Student: A tyrosine stands among acidic residues on a helical surface of this target, a transcriptional regulator from Bacillota. The binder facing it is a nanobody.

The target sequence, possibly a single domain, is: MLDSQLHFLLLRCYNNTSRLVSQRTQKVGLLSGQPKILECLLDQDGRTPKELGLMCALDKSTITSLLAKMERQELVRRVTQDSDRRSVRIYLTDLGREKAYQVIEIFHDVDEMALQGLSQEERGALIQSLQSVLKSLEGITHA

The starting nanobody is: QVQLQESGGGLVQAGGSLRLSCAASGNISSFIYIGWYRQAPGKEREFVAAILSRGTTYYADSVKGRFTISRDNAKNTVYLQMNSLKPEDTAVYYCASKALEYWGQGTQVTVSS

Predicted complex (target, then binder):
């Protein structure tokens, strides 16, 4: 009964929502991984590449590659510290901010498709339960 | 075709308030977002606030807690309520939409110390 196991449901839900998101973000000119970086920067601009990797659950090599591509696409810009060129912060450009708004609307649409069979009360309970699970997992991985 | 018209600018003392309006000639709900931008003399235009079609709002760090963006679909208008104004808020304010393709002509806001 895999469909009653938490790890299996998380895998299948993630894979299916990721596919739906990718189908839509490709149409607005975004590559895999870029939507997550845009969402993270819209939440809080001026993050370091290391902070983005941690917040967006992406490894260092992936973040480095994606940021280089996003810079060439004029979605982000780098601001260096005066005293240390290796200490950079990443900011959205106006184009990047525009794309991030499109990403937020795509995420909302995919969430609605996933949740359409649930009442508002059921959606609230599901979100609260998932937040509790996430808090438990983060407590272990930080320990 | 959408035309955007800003109004509500003026001179105000530091600590004061103004409300800017962005009236649209077309259906405002057809855009993903409407945003406010500002440009001070000799500076680049900068983002201030945006409201998405579903009502989600975003703010530049420099205005968070002081400015509120809102929308009235019946009047086809977006508002920017600016409280606790500072001299650094002095600029021409523009509303814009759709990859910054649609802009108004701007309204001057001057905050005296």
């Amino acid at each position: 009964m895999l469909d009653s196991q938490l790890h299996f449901l998380l895998l299948r839900c993630y894979n299916n929502t990721s596919r739906l998101v990718s189908q839509r973000t490709q149409k607005v000119g975004l590559l895999s991984g870029q939507p997550k970086i845009l969402e993270c920067l819209l939440d809080q601009d001026g993050r370091t590449p290391k902070e983005l990797g941690l917040m967006c659950a992406l490894d260092k090599s992936t973040i480095t590659s994606l940021l280089a591509k996003m810079e060439r696409q004029e979605l982000v810009r780098r601001v260096t510290q005066d005293s240390d060129r290796r200490s950079v912060r990443i900011y959205l450009t106006d184009l990047g901010r525009e794309k991030a708004y499109q990403v937020i609307e795509i995420f909302h649409d995919v969430d609605e498709m996933a949740l359409q069979g649930l009442s508002q009360e059921e959606r609230g309970a599901l979100i609260q339960s998932l937040q509790s699970v996430l808090k438990s997992l983060e407590g272990i991985t930080h320990a | 075709q959408v035309q955007l018209q800003e109004s509500g600018g003026g001179l105000v003392q530091a600590g004061g308030s103004l409300r800017l309006s962005c009236a649209a000639s077309g259906n405002i709900s057809s855009f993903i977002y409407i945003g406010w931008y500002r440009q001070a003399p000799g500076k680049e235009r900068e983002f201030v606030a945006a409201i998405l079609s579903r009502g989600t709002t975003y703010y530049a760090d420099s205005v968070k807690g002081r400015f509120t963006i809102s929308r009235d679909n019946a009047k086809n208008t977006v508002y920017l309520q600016m409280n606790s104004l500072k001299p650094e808020d002095t600029a021409v304010y523009y509303c814009a939409s759709k990859a910054l393709e649609y802009w108004g002509q701007g309204t001057q806001v001057t905050v005296s110390s």

How do the two meet?

Tutor: Every structure and binding effect we discuss is predicted by computer, and none is measured in a laboratory. Numbering runs sequentially along each chain, with no antibody scheme.

Your tyrosine is target Y101, surrounded by binder I32 and Y33 from the CDR1 loop and A50, L52 and Y58 from CDR2. On one side, binder R54 forms salt bridges with target E105 and D109. On the other, CDR3 meets target D94 and E98. Each step is compared with the template, the best design so far.

Student: What does F31L+T56S do?

Tutor: The modelled interaction stays about the same, so the template is kept. Neither binder position, 31 in CDR1 or 56 in CDR2, touches the target steadily before or after, which probably explains why a smaller side chain is tolerated at each.

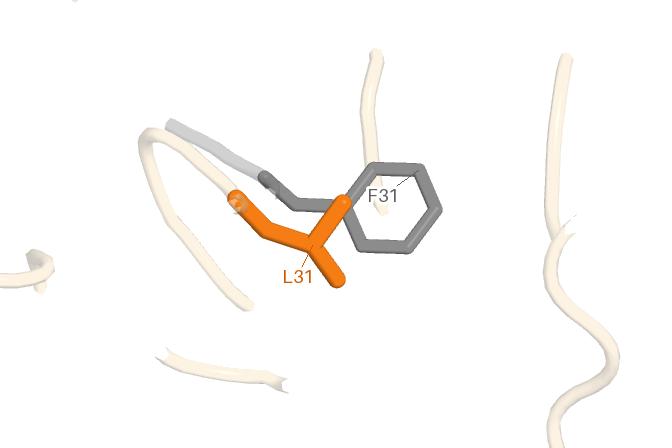
F31L is shown with the old side chain gray and the new one orange; target residues, blue in the close-ups, are too distant to appear here. Only one of the repeated predictions is pictured each time, with dashes for its possible hydrogen bonds; the text counts only contacts that most of the models share.

Student: What about R54K, in CDR2?

Tutor: That gives a large predicted loss. Besides its salt bridges, the binder's arginine lies against target E105 and H108 and hydrogen-bonds to the histidine. Lysine keeps the charge but lacks the broad guanidinium group that can engage several partners at once. That may be what this template misses, though the variant has no reliable pose to inspect.

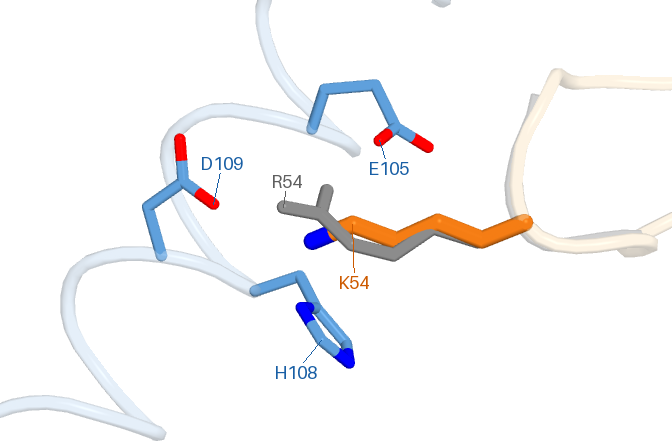
R54K is overlaid on the template's pose beside target E105, H108 and D109.

Student: And L52V, in the same loop?

Tutor: It is computed to be strongly unfavorable. Binder L52 rests on target Y101 and I104, and with valine the complex cannot be placed confidently. Valine is also hydrophobic, but it is shorter and branches next to the backbone, so it plausibly falls short of that patch.

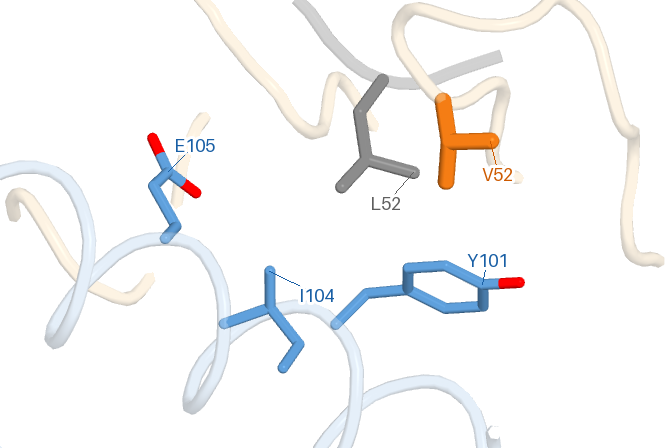
L52V appears with target Y101, I104 and E105.

Student: How does K98V+A99N fare in CDR3?

Tutor: The modelled interaction gets weaker. In the template, binder K98 only grazes target E98, while binder A99 sits against that glutamate and makes a backbone hydrogen bond with it. The variant's placement is uncertain, and this step cannot separate the two changes.

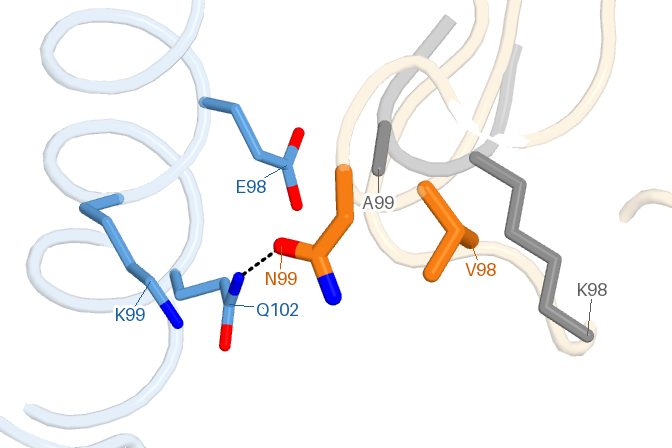
K98V+A99N is drawn with target E98, K99 and Q102.

Student: What happens with R54K+K98G?

Tutor: There is a large predicted loss, with no dependable pose. The binder gives up the arginine that engages target E105, H108 and D109, along with the lysine that brushes target E98. R54K alone already fares poorly, and glycine, having no side chain to offer, does not make up for it.

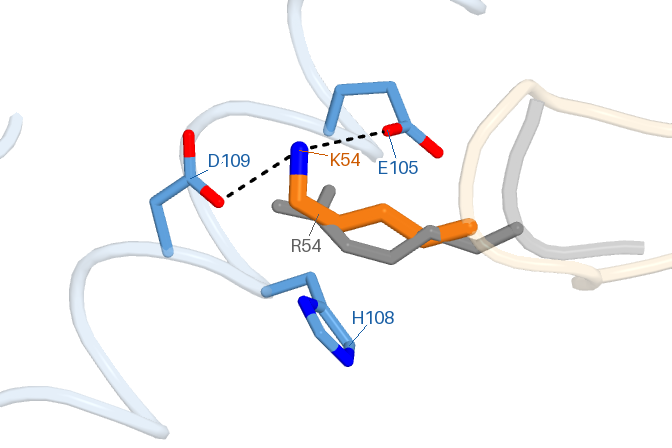
R54K is shown near target E105, H108 and D109.

Student: And I32V+R54G?

Tutor: This pair is computed to be very unfavorable, and its geometry is unresolved. Valine shortens binder I32, which lies against target Y101 and Q102, while glycine removes the charge paired with target E105 and D109. Losing the salt bridges is a likely cost, but either change could contribute.

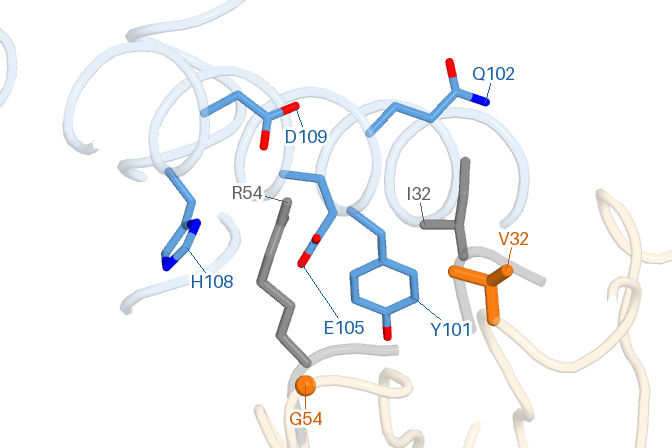
I32V+R54G is superimposed on the template's pose with target Y101, Q102, E105, H108 and D109.

Student: What comes of A50Y+R54S?

Tutor: The modelled interaction gets much weaker, and no convincing arrangement emerges. Binder A50 fits a small methyl group against target Y101, so a tyrosine might crowd the spot. Serine at 54 is short and neutral, unable to form arginine's salt bridges. Their separate costs are unknown.

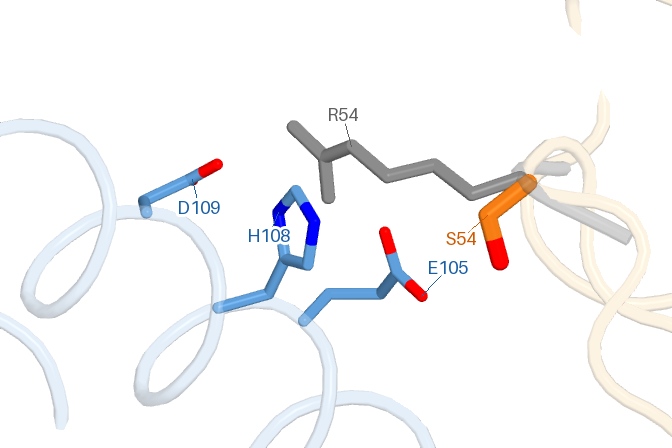
R54S is placed on the template's pose next to target E105, H108 and D109.

Student: How about R54K+K98V?

Tutor: That brings a predicted gain and becomes the template. Binder K54 keeps only the salt bridge to target D109, but binder V98 now nestles against target D94 and L95 and makes a backbone hydrogen bond with target E98. In the binder's framework, Y37 picks up target D94 and F47 picks up Y101. Meanwhile binder I32 leaves Y101, Y58 leaves target L42, and Y33 loses its hydrogen bond to E98.

Since R54K is a large predicted loss alone or with K98G, valine makes the difference here, perhaps by seating CDR3 against the helix. Yet K98V brings no gain alongside A99N, so its benefit seems to depend on its partners.

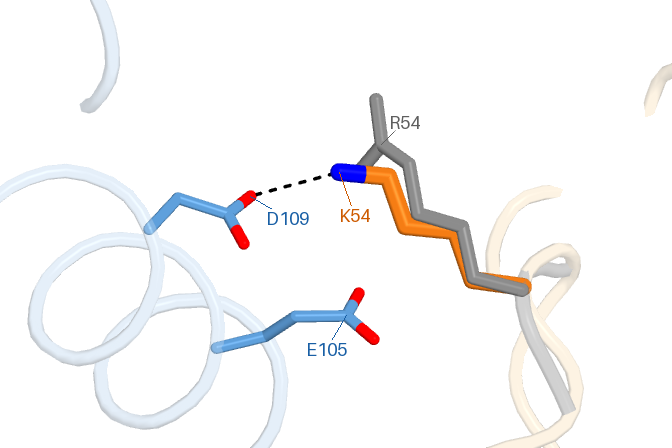
R54K is shown with target E105 and D109, the earlier binder overlaid on the new pose.

Student: From that template, what does Y58F+A99N do?

Tutor: The prediction is essentially unchanged, and neither change is carried forward. Binder F58 keeps target Y101 and adds I104. Binder N99 retains the backbone bond to target E98 and adds a hydrogen bond to target K99, while binder L100 meets D94. However, binder V98 loses its hold on D94, L95 and E98, so the new contacts may merely offset the lost ones.

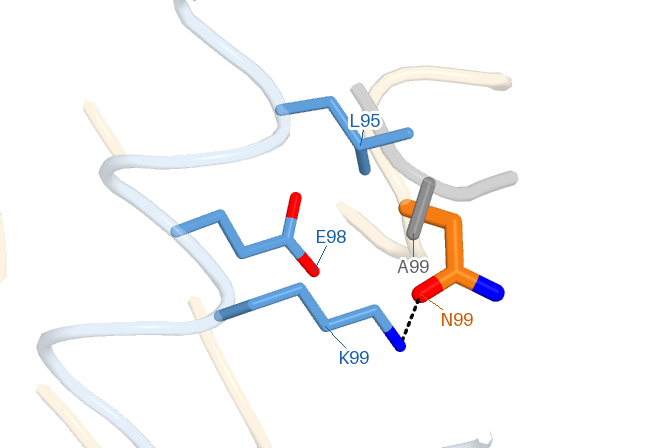
A99N appears beside target L95, E98 and K99.

Student: And I32L+A99N?

Tutor: A large loss is predicted, with no trustworthy pose. In the template, binder I32 touches target Q102 and binder A99 has its backbone bond to target E98. Leucine branches differently, and asparagine adds polar bulk. None of the pairs containing A99N improves on its template, but one is neutral, so asparagine cannot simply take the blame.

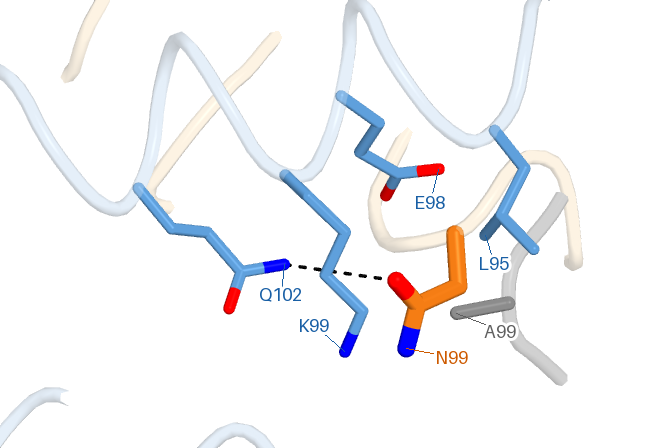
A99N is drawn among target L95, E98, K99 and Q102.

Student: What about E101G, in the binder's CDR3?

Tutor: It is computed to be favorable and joins the template. Neither the glutamate nor the glycine has a lasting contact with the target, so contacts do not explain this. Removing a negative charge may ease repulsion from an acidic site, or glycine may let the loop relax, but both ideas are conjecture.

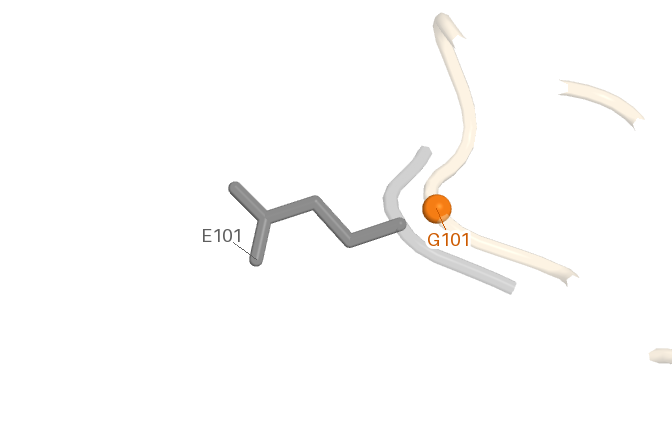
E101G is shown with no target residue near enough to draw.

Student: What is the result of I32Q+Y58F?

Tutor: The modelled interaction gets stronger, and both changes enter the template. Binder I32 has no steady contact by this stage, and Q32 only brushes target Q102. At binder position 58, tyrosine touches target L42 and Y101, whereas phenylalanine touches Y101 and I104. Binder L52 also gains target Q102. A ring without the hydroxyl may suit the hydrophobic patch better, but Y58F never appears alone, so the credit belongs to the pair.

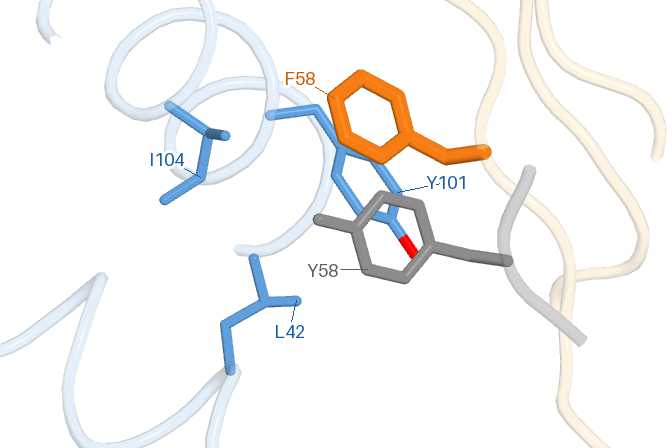
Y58F is displayed with target L42, Y101 and I104.

Student: How does F58Y+V98N turn out?

Tutor: It produces a large predicted loss, leaving the binder's position uncertain. The hydroxyl returns to the ring lying on target Y101 and I104, and polar asparagine replaces the valine against target D94 and L95. Earlier templates accommodate Y58, which casts suspicion on V98N without isolating it.

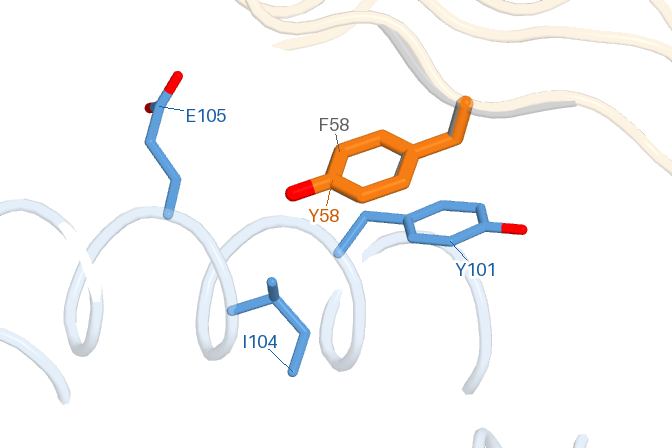
F58Y is overlaid on the template's pose near target Y101, I104 and E105.

Student: And L52V+F58R?

Tutor: That is computed to be highly unfavorable, without a well-defined complex. Binder L52 now spans target Y101, Q102 and E105, while binder F58 covers Y101 and I104. Valine shortens the first side chain, as in the earlier L52V step, and arginine puts a charge on a largely nonpolar patch. Both could hurt, though valine might account for the loss by itself.

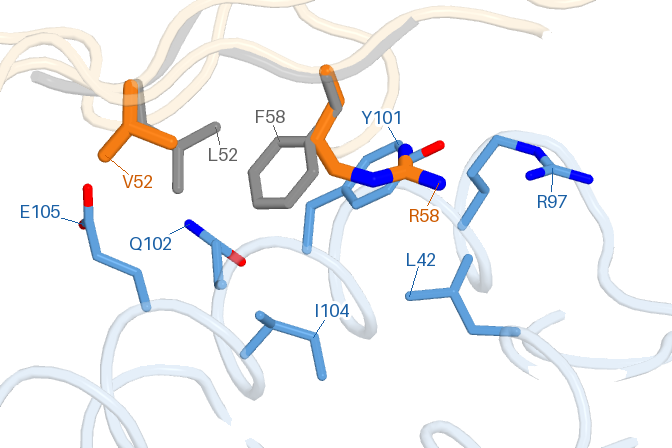
L52V+F58R is set on the template's pose with target L42, R97, Y101, Q102, I104 and E105.

Student: What does K54T do?

Tutor: The modelled interaction gets far weaker, and the variant finds no reliable placement. Binder K54 lies along target E105 and forms a salt bridge with D109. Threonine has neither the length nor the charge, and this single change suggests that the position needs one or both.

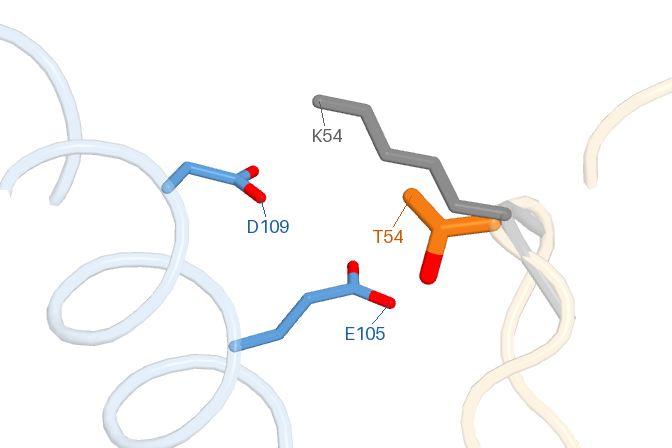
K54T is superimposed on the template's pose beside target E105 and D109.

Student: Which design comes out best overall?

Tutor: The one carrying I32Q+R54K+Y58F+K98V+E101G. It shows a large predicted gain over the start, and its interface is modelled with moderate confidence.

Its sequence is: QVQLQESGGGLVQAGGSLRLSCAASGNISSFQYIGWYRQAPGKEREFVAAILSKGTTFYADSVKGRFTISRDNAKNTVYLQMNSLKPEDTAVYYCASVALGYWGQGTQVTVSS

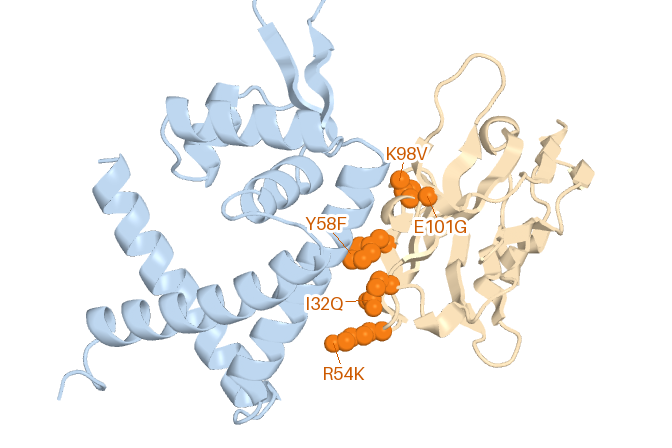
The final complex shows the target in pale blue and the binder in pale orange, with side chains that differ from the start as orange spheres.

Student: So what does this target want from a binder?

Tutor: The predictions favor a hydrophobic cover over target Y101 and I104, supplied by binder F47, L52 and F58, with leucine's reach at 52 and an aromatic ring at 58. Positive charges flank it in the final model, where binder K54 pairs with target D109 and framework R45 with target D94. Binder Y33, Y37 and T56 add contacts to target E98, D94 and E105, respectively.

In CDR3, the predictions favor valine at 98 against target D94 and L95, backbone hydrogen bonds from binder positions 98 and 99 to target E98, and glycine over glutamate at binder 101. Position 54 does best with a long, positive side chain, though lysine is favorable only in designs that also have V98.

They disfavor a short, neutral residue at 54 and valine at 52. Less certainly, because the evidence comes from paired changes, they also argue against bulk at 50, a charge at 58 and asparagine at 98.